A loop tyrosine, with a tryptophan and several acidic residues nearby, marked the site addressed on the target, a Tle cognate immunity protein 4 C-terminal domain-containing protein from Ralstonia. The binder was a 63-residue minibinder. All structures and changes in binding described here were computed, and none was measured.

Target sequence, possibly a single domain of the protein: MKNHIAFVFYDDGEGDSALVVSFHAKNFSGRGVAYFDAENISLMLDSFSVYPILSEKPPKIEWGTIDLSNPKGGLKEEHLHFSVWPLDTKGHLVASIRAAVPYVNIAGRFQYHASVDISTTYAAMTQFVEDMKSMLRGELSEVVLEEVIG

Starting binder sequence: MKLKLIIKDVVELPNGTFLIILEDEDGQPKYMEKKDRKKLKEYLKKRGAEKDFKIRSYEEFLQ

Predicted complex (target, then binder):
Amino acid sequence: MKNHIAFVFYDDGEGDSALVVSFHAKNFSGRGVAYFDAENISLMLDSFSVYPILSEKPPKIEWGTIDLSNPKGGLKEEHLHFSVWPLDTKGHLVASIRAAVPYVNIAGRFQYHASVDISTTYAAMTQFVEDMKSMLRGELSEVVLEEVIG
Amino acid sequence: MKLKLIIKDVVELPNGTFLIILEDEDGQPKYMEKKDRKKLKEYLKKRGAEKDFKIRSYEEFLQ
């Protein structure tokens, strides 16, 4: 099995939807869920096809618990994280994925968590954005970002 | 996959977006955001809940 990150958009037809992300690299695997609608995801996708991707402002998809005491909102805990960042100045990119589940009654700690980084390219990011848009339109059931070295 | 989420509250955030607070089958809170009031009302109508929820201001929610 190649190293990969796989995305599935699930729409229950009754107003709720989720982005389900599973991943595998070497002997490490994980799965996370973010309760986004299609519009939430669409607004974030174009940032993944920009050139160049800058390490100080990488494109990302993040989801978790909201800090309700912060008037600007924002995440209190990150339960799902997907981002792409430059490994170097020569066009080598890294896709990072993290998933976490907190303890039921303990804030600030994760009971289950996993993360992997896989190598990727700008060409793969262009294809990823196109495929994600197709999936959100119901034209694909799954988007797989396979590791690409070099 | 189980998306049988129960809507618990609807809040207008200071930045002008709308937060929907839901609960999953295990009682864990989940959060969805709608960019404006039109999108929120479309969501509530699709869920069959448009008449069941008063949109709370952020200040009301914090009390």

In the starting model, the target's Tyr35 was surrounded by binder residues Leu3, Leu5, Lys30 and Met32. The binder's third strand ran past target Trp63, Asp37 and Asn40. Its first helix faced the target's Glu14–Asp16 loop, and its second helix reached target Leu68 and Pro71. Each variant was made from the running best and compared with it.

## Variant 1: F53I

The binder bearing F53I was predicted to hold the target about as well as the starting design, which remained the running best. Neither phenylalanine nor isoleucine at this loop position touched the target consistently, which probably explains the indifference. Elsewhere, binder Leu19 came to rest against target Ile66, without evident benefit.

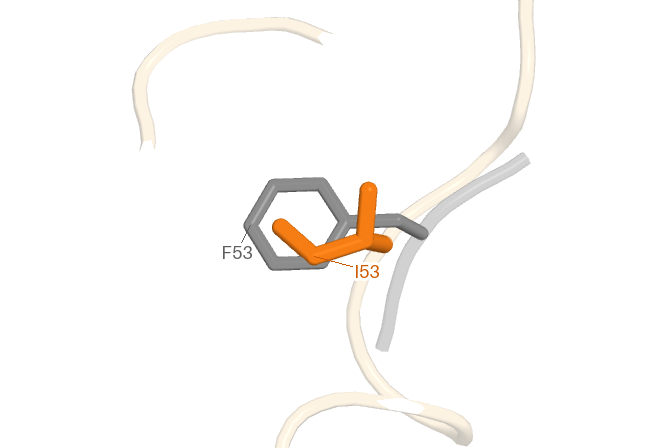
Close-up of F53I, with the old side chain in gray and the new one in orange; target residues, blue in these views, are too distant to appear here. Only one of the repeated predictions is pictured each time, with dashes for its possible hydrogen bonds; the text follows the consensus of the predictions, so the two can differ.

## Variant 2: K34F

Given K34F, the binder was expected to bind less well, and the change was dropped. Lys34, in the binder's third strand, had formed a salt bridge with target Asp37, which an uncharged aromatic ring cannot do. That loss is a plausible cause, but the variant could not be placed reliably on the target, so its contacts remained uncertain.

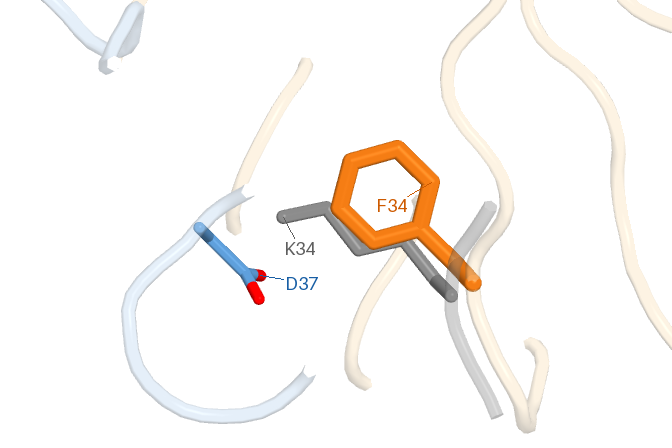
K34F shown with target Asp37.

## Variant 3: L3I

For L3I, predicted affinity improved, and this variant became the running best. Isoleucine in the binder's N-terminal loop packed against the same target residues as leucine had: Tyr10, Asp16, Ser17 and Tyr35. Binder Met1 also gained contact with target Val33. The β-branched side chain may have seated the terminus more snugly while keeping a hydrophobic surface against both tyrosines.

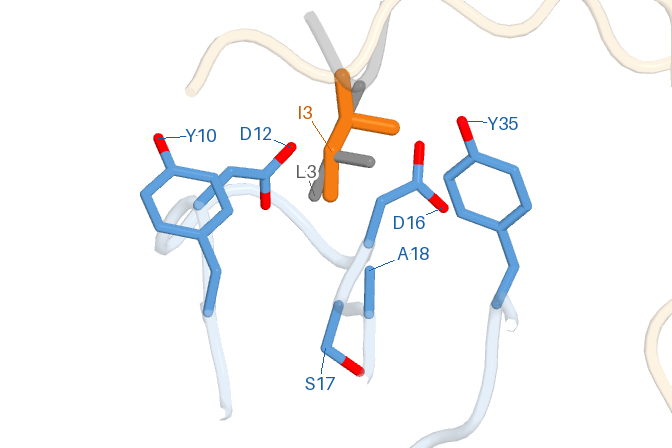
L3I among target Tyr10, Asp16, Ser17 and Tyr35.

## Variant 4: K30R

The modelled interaction of the K30R variant lost strength against the running best, and lysine was kept. Both side chains lay against target Tyr35 and Trp63 from the binder's third strand, so the contacts did not explain the decline. Arginine preserves the charge, but its broad guanidinium group may have suited this aromatic surface less well than lysine's slender chain.

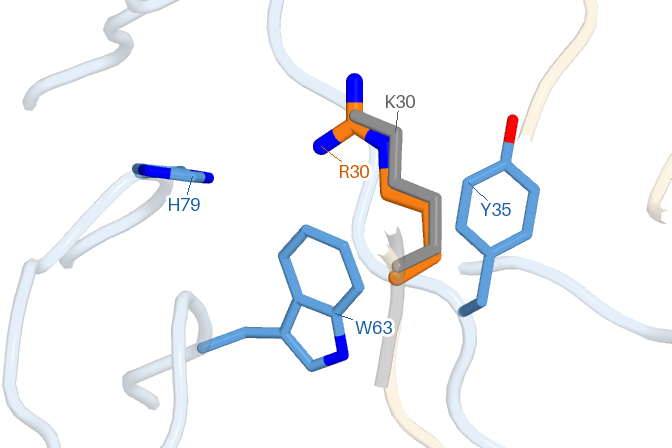
K30R with target Tyr35, Trp63 and His79.

## Variant 5: M32G/Y58F

Computation on M32G/Y58F suggested far poorer binding, and neither change was kept. Glycine gave up the packing of Met32 on target Tyr35, and may also have loosened the binder's third strand. In the second helix, Phe58 still touched target Pro71 but lacked the hydroxyl that had bonded to the backbone of target Leu68. Binder Pro14, Gln28 and Tyr43 lost contacts too. The two changes could not be weighed separately.

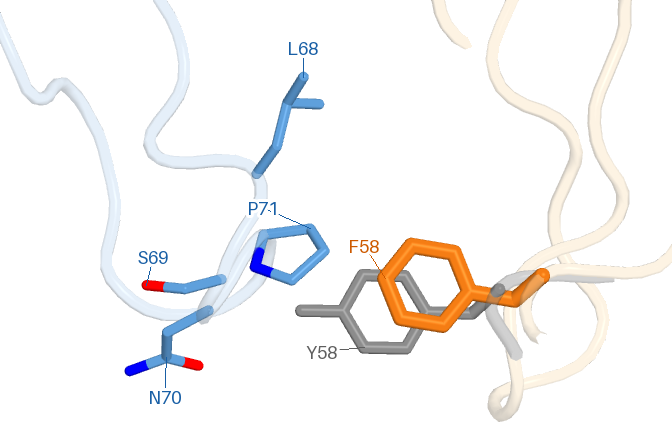
Y58F beside the target's Leu68–Pro71 loop.

## Variant 6: Y31R/Y43F

The binder bearing Y31R/Y43F was predicted to bind about as well as the running best, which stayed in place. Binder Tyr31 had made a backbone hydrogen bond to target Trp63 and packed on Thr65, Ile66 and Leu68. Arginine kept Ile66 and instead bonded to the target backbone at Pro71 and Gly73. Phe43, lacking a hydroxyl, lost the hydrogen bond to target Asp16 and only grazed Gly15 and Asp37.

The whole binder shifted, losing its N-terminal contacts with target Tyr10 while gaining others at Trp63, Pro71 and Lys72. Gains and losses may have cancelled in the new pose.

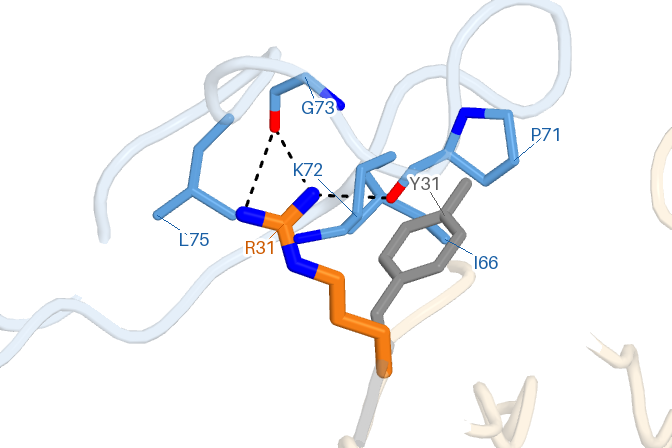
Y31R with target Ile66, Pro71 and Gly73, the old binder laid onto the new pose.

## Variant 7: I3V/K30E

With I3V/K30E, the binder was expected to bind much more weakly, and the pair was discarded. Valine, one carbon shorter than isoleucine, made no lasting contact with the target, and binder Met1 lost its bond to target Tyr10 and its packing on Val33. Glu30 kept target Tyr35 but lost Trp63, while adding negative charge near an already acidic site. Either change could have been responsible, and a new salt bridge from binder Lys4 to target Glu14 did not compensate.

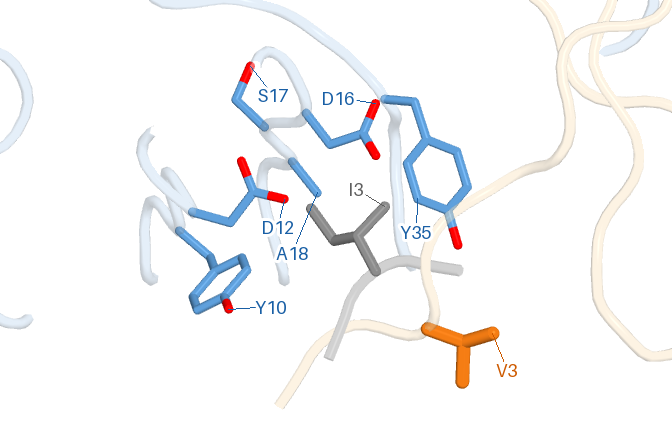
I3V among target Tyr10, Asp16, Ser17 and Tyr35.

## Variant 8: R47K

For R47K, predicted affinity showed no real departure from the running best, and arginine stayed. Lysine in the binder's first helix reproduced both the packing and the salt bridge with target Asp16, suggesting that either cation could serve. Binder Tyr43 and Lys46 lost packing on target Asp16 and Glu14, respectively, at little apparent cost.

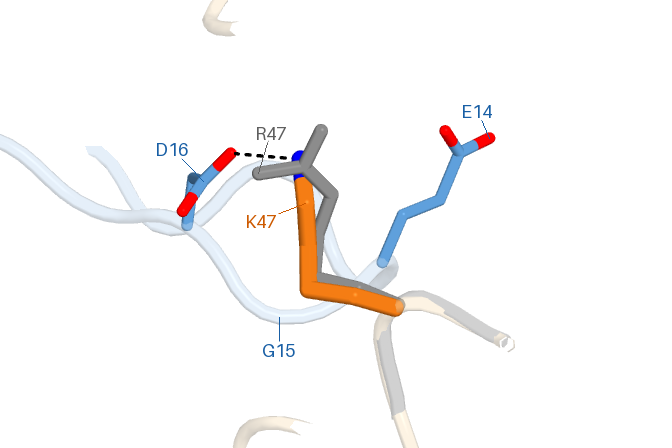
R47K facing target Glu14, Gly15 and Asp16.

## Variant 9: E33P/K35Q

The modelled interaction of the E33P/K35Q variant gained strength, making it the new running best. Binder Glu33 had made a backbone hydrogen bond to target Asn40, and the proline replacing it packed on target Phe36. In the following loop, Gln35 gave up lysine's salt bridge to target Glu39 but packed on both Glu39 and Leu43.

Added nonpolar contact, a stiffer backbone and removal of a carboxylate near the acidic target may all have helped, though neither change was tested alone. The gain came even though binder Asp36 now lay close to the like-charged target Glu39.

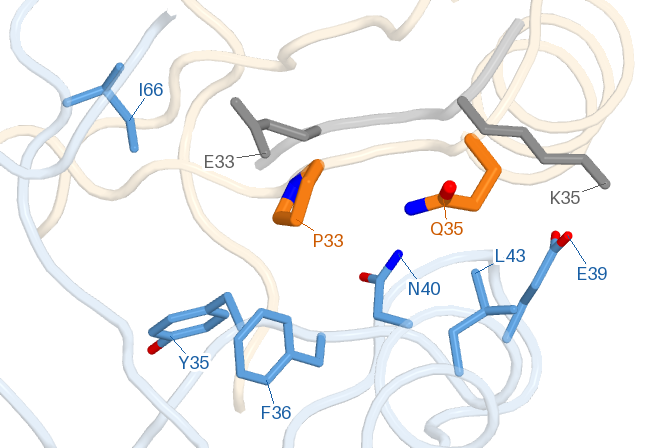
E33P/K35Q with target Phe36, Glu39, Asn40 and Leu43.

## Variant 10: K30R

Modelling K30R on this new background suggested far poorer binding, and it was rejected. Arginine again touched target Tyr35 and Trp63, just as lysine did. The only other difference was that binder Asp36 no longer lay near target Glu39, which should if anything have helped. The contacts therefore left the penalty unexplained.

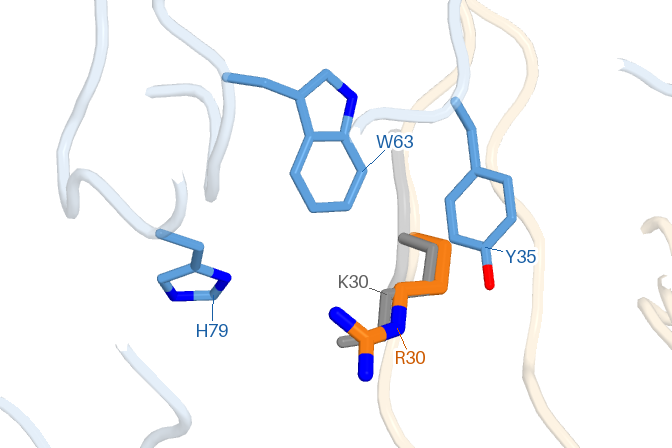
K30R beside target Tyr35 and Trp63.

## Variant 11: K30F

The binder bearing K30F was predicted to hold the target far less well than the running best, and was set aside. The ring still met target Tyr35 and Trp63, but neighbouring binder Tyr31 lost its backbone bond to Trp63. Binder Met32 moved from target Tyr35 to Phe36, and Gln35 left target Glu39, which paired with binder Lys34. A bulky, rigid ring seemed to displace the strand, which would fit the poor showing of the similarly broad arginine.

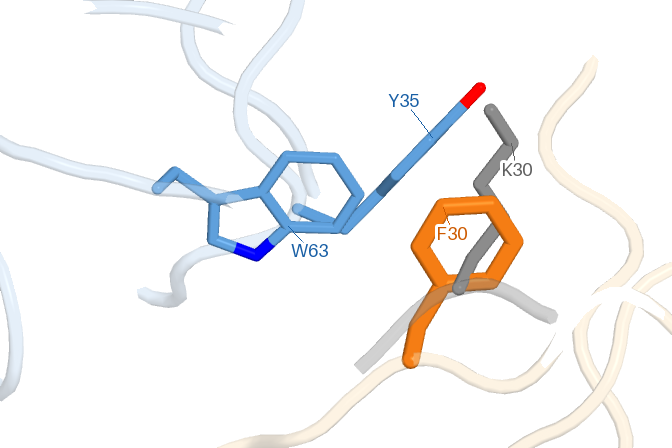
K30F with target Tyr35 and Trp63.

## Variant 12: L5R

Given L5R, the binder was expected to bind much worse, so leucine was retained. Leu5, in the N-terminal loop, had packed on target Tyr35. Arginine kept that contact and added a salt bridge to target Asp16, but binder Ile3 lost target Tyr10 and Ser17, and binder Tyr43 lost its packing on Asp16. The new ion pair probably cost more in disturbed packing than it returned, especially as binder Arg47 already engaged that aspartate.

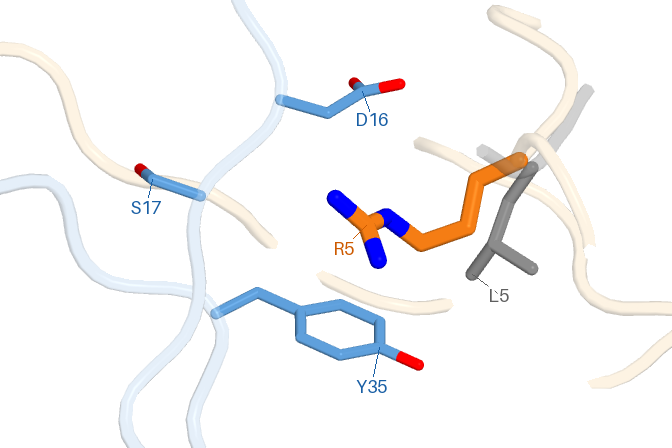
L5R with target Asp16, Ser17 and Tyr35.

## Variant 13: R47K

For R47K, now combined with E33P/K35Q, predicted affinity improved, and the variant became the running best. Lysine kept the salt bridge to target Asp16 but no longer packed against it as arginine had. The contacts offered no clear reason for the gain. Since the same change had been neutral in variant 8, its benefit may have depended on the background.

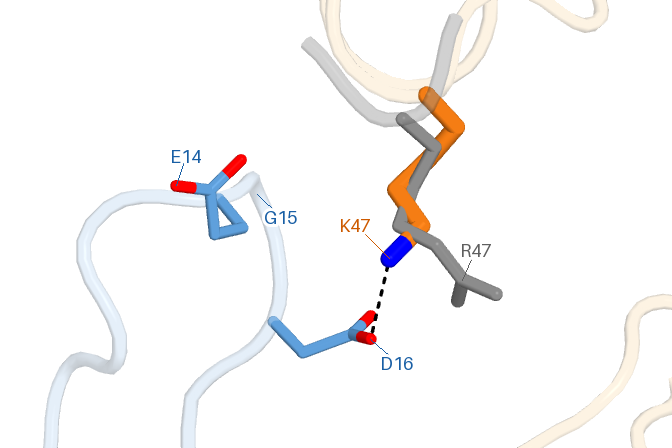
R47K beside the target's Glu14–Asp16 loop.

## Variant 14: K30R

The modelled interaction of the K30R variant, this time carrying Lys47, fell far below that of the running best, and the change was not adopted. Packing on target Tyr35 and Trp63 persisted, and no other contact changed. The recurring penalty suggested that positive charge and contact with the two rings were not enough, and that side-chain shape mattered here.

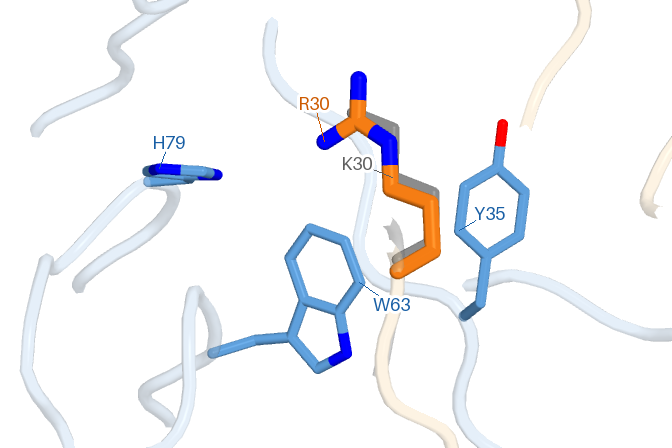
K30R near target Tyr35, Trp63 and His79.

## Variant 15: P14D

Computation on P14D suggested essentially unchanged binding, and proline was kept. Both residues in this binder loop packed on target Pro71. Aspartate, which has the amide hydrogen that proline lacks, added a backbone-to-backbone hydrogen bond with it. Binder Leu13 and Tyr58 also gained contact with target Gly73 and Asn70. Greater loop flexibility may have offset these additions.

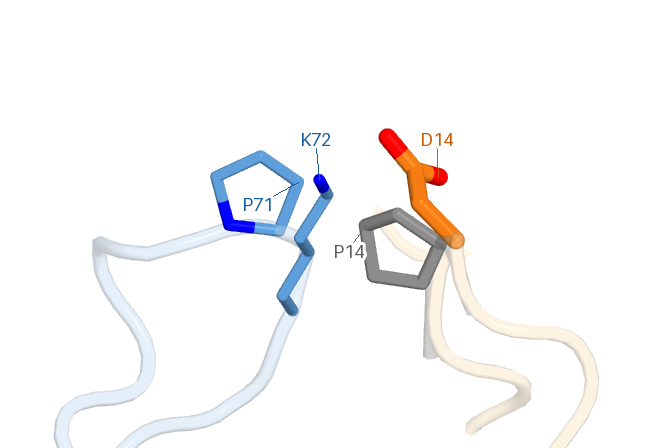
P14D with target Pro71 and Lys72.

## Variant 16: K4G/K30R

The binder bearing K4G/K30R was predicted to bind far more weakly than the running best, which was retained. Position 4 had no stable target contact as lysine or glycine, and Arg30 stayed on target Tyr35 and Trp63. The N-terminus rearranged, perhaps freed by the glycine: binder Lys2 paired with target Glu14 and Ile3 bonded to Asp12, while Met1 left target Tyr10, Val20 and Val33. K30R alone had already caused a large decline, so the share of K4G was unknown.

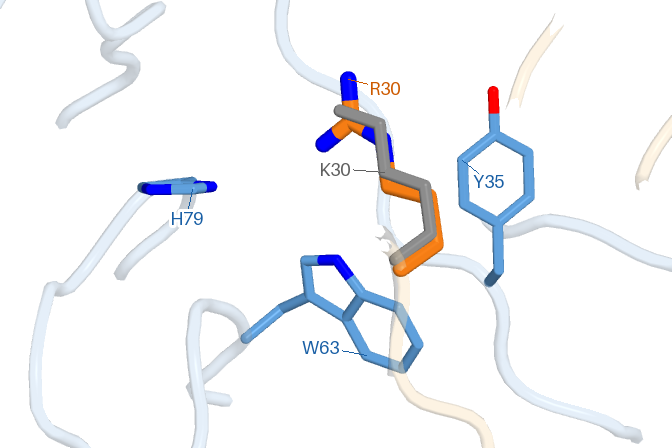
K30R against target Tyr35 and Trp63.

## Variant 17: M32L

With M32L, the binder was expected to bind much worse, and methionine stayed. In the running best, Met32 only brushed target Asp16 and Tyr35, and leucine made similarly faint contact with Tyr35, Phe36, Asp37 and Asn40. However, adjacent binder Pro33 traded its packing on target Phe36 for Asn40, and binder Gln28 lost its bond to the backbone of target Tyr103. Methionine's flexible, unbranched chain may have mattered chiefly by letting the strand sit properly.

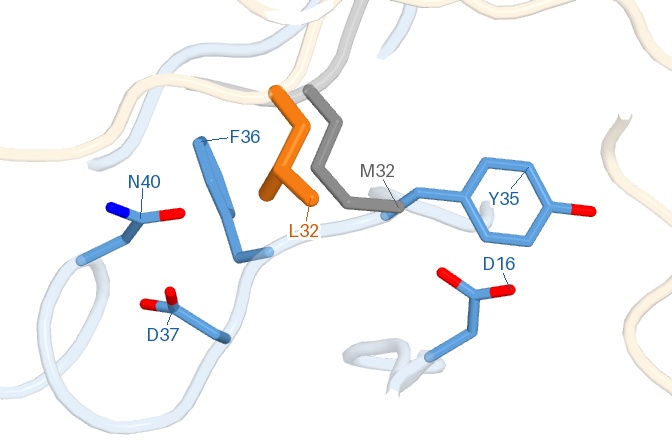
M32L with target Asp16, Tyr35, Phe36, Asp37 and Asn40.

## Variant 18: F61Y

For F61Y, predicted affinity stayed level with the running best, and the change was not carried forward. Either ring in the binder's second helix packed on target Leu68, and the added hydroxyl found no target partner. The bond from binder Gln28 to target Tyr103 disappeared with little apparent consequence.

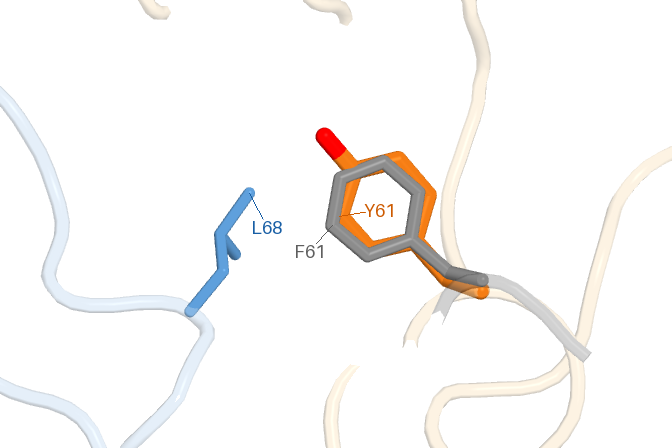
F61Y beside target Leu68.

## Variant 19: Q28M

The modelled interaction of the Q28M variant kept about the strength of the running best, so glutamine remained. Gln28, in the binder's third strand, had hydrogen-bonded to the backbone of target Tyr103, whereas methionine packed on target Val104. A polar contact seemed to have been exchanged for a nonpolar one of similar value.

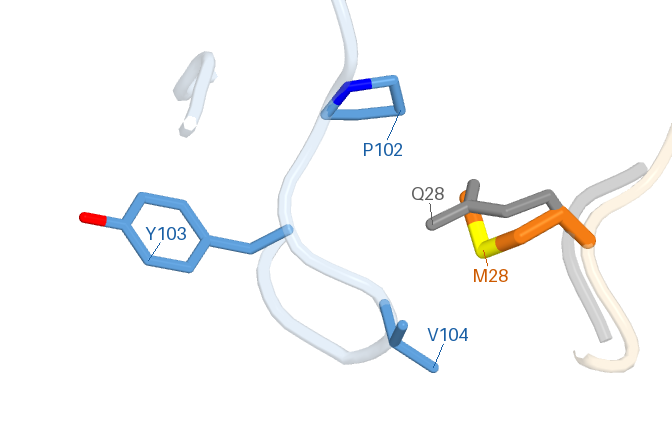
Q28M with target Pro102, Tyr103 and Val104.

## Final design and preferences of the site

The overall best was variant 13, which carried L3I/E33P/K35Q/R47K. It was predicted to bind far better than the starting design, with a confidently modelled interface.

Final binder sequence: MKIKLIIKDVVELPNGTFLIILEDEDGQPKYMPKQDRKKLKEYLKKKGAEKDFKIRSYEEFLQ

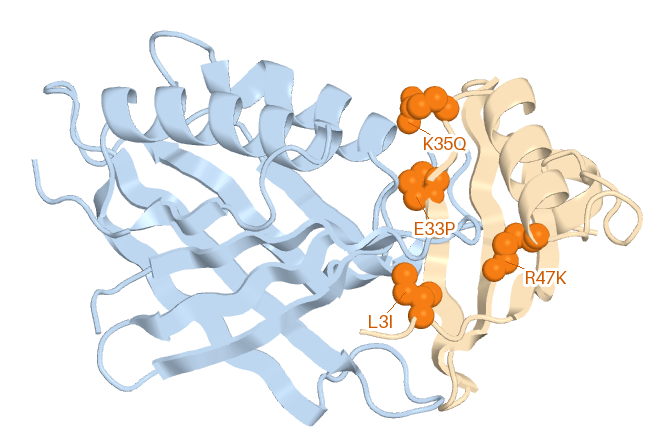
The final complex, with the target in pale blue, the binder in pale orange and side chains that differ from the start as orange spheres.

The predictions favored close, undisturbed packing around target Tyr10, Tyr35 and Trp63. On the binder, this meant isoleucine at position 3, leucine at 5, lysine at 30 and methionine at 32, with Met1 lying on target Tyr10, Val20 and Val33. Pro33 and Gln35 were favored as a pair against target Phe36, Glu39 and Leu43. In the final model, Pro33 also made a backbone hydrogen bond to target Asn40.

The target's acidic residues were met by binder lysines, with Lys34 on Asp37, Lys39 on Glu39 and Lys47 on Asp16, the last supported by a hydrogen bond from binder Tyr43. Binder Tyr31, Tyr58 and Phe61 covered the target's Trp63–Pro71 stretch, though their individual importance was not established. Binder positions 14, 28, 53 and 61 tolerated the substitutions tried.

The predictions argued most consistently against replacing binder Lys30, even with arginine. They also disfavored leucine at 32, arginine at 5 and, with an uncertain pose, phenylalanine at 34. Shortening the side chains at 3 or 32 fared badly, but was tested only alongside other changes. New salt bridges did not rescue predicted binding in variants that had lost packing around the target's aromatic residues.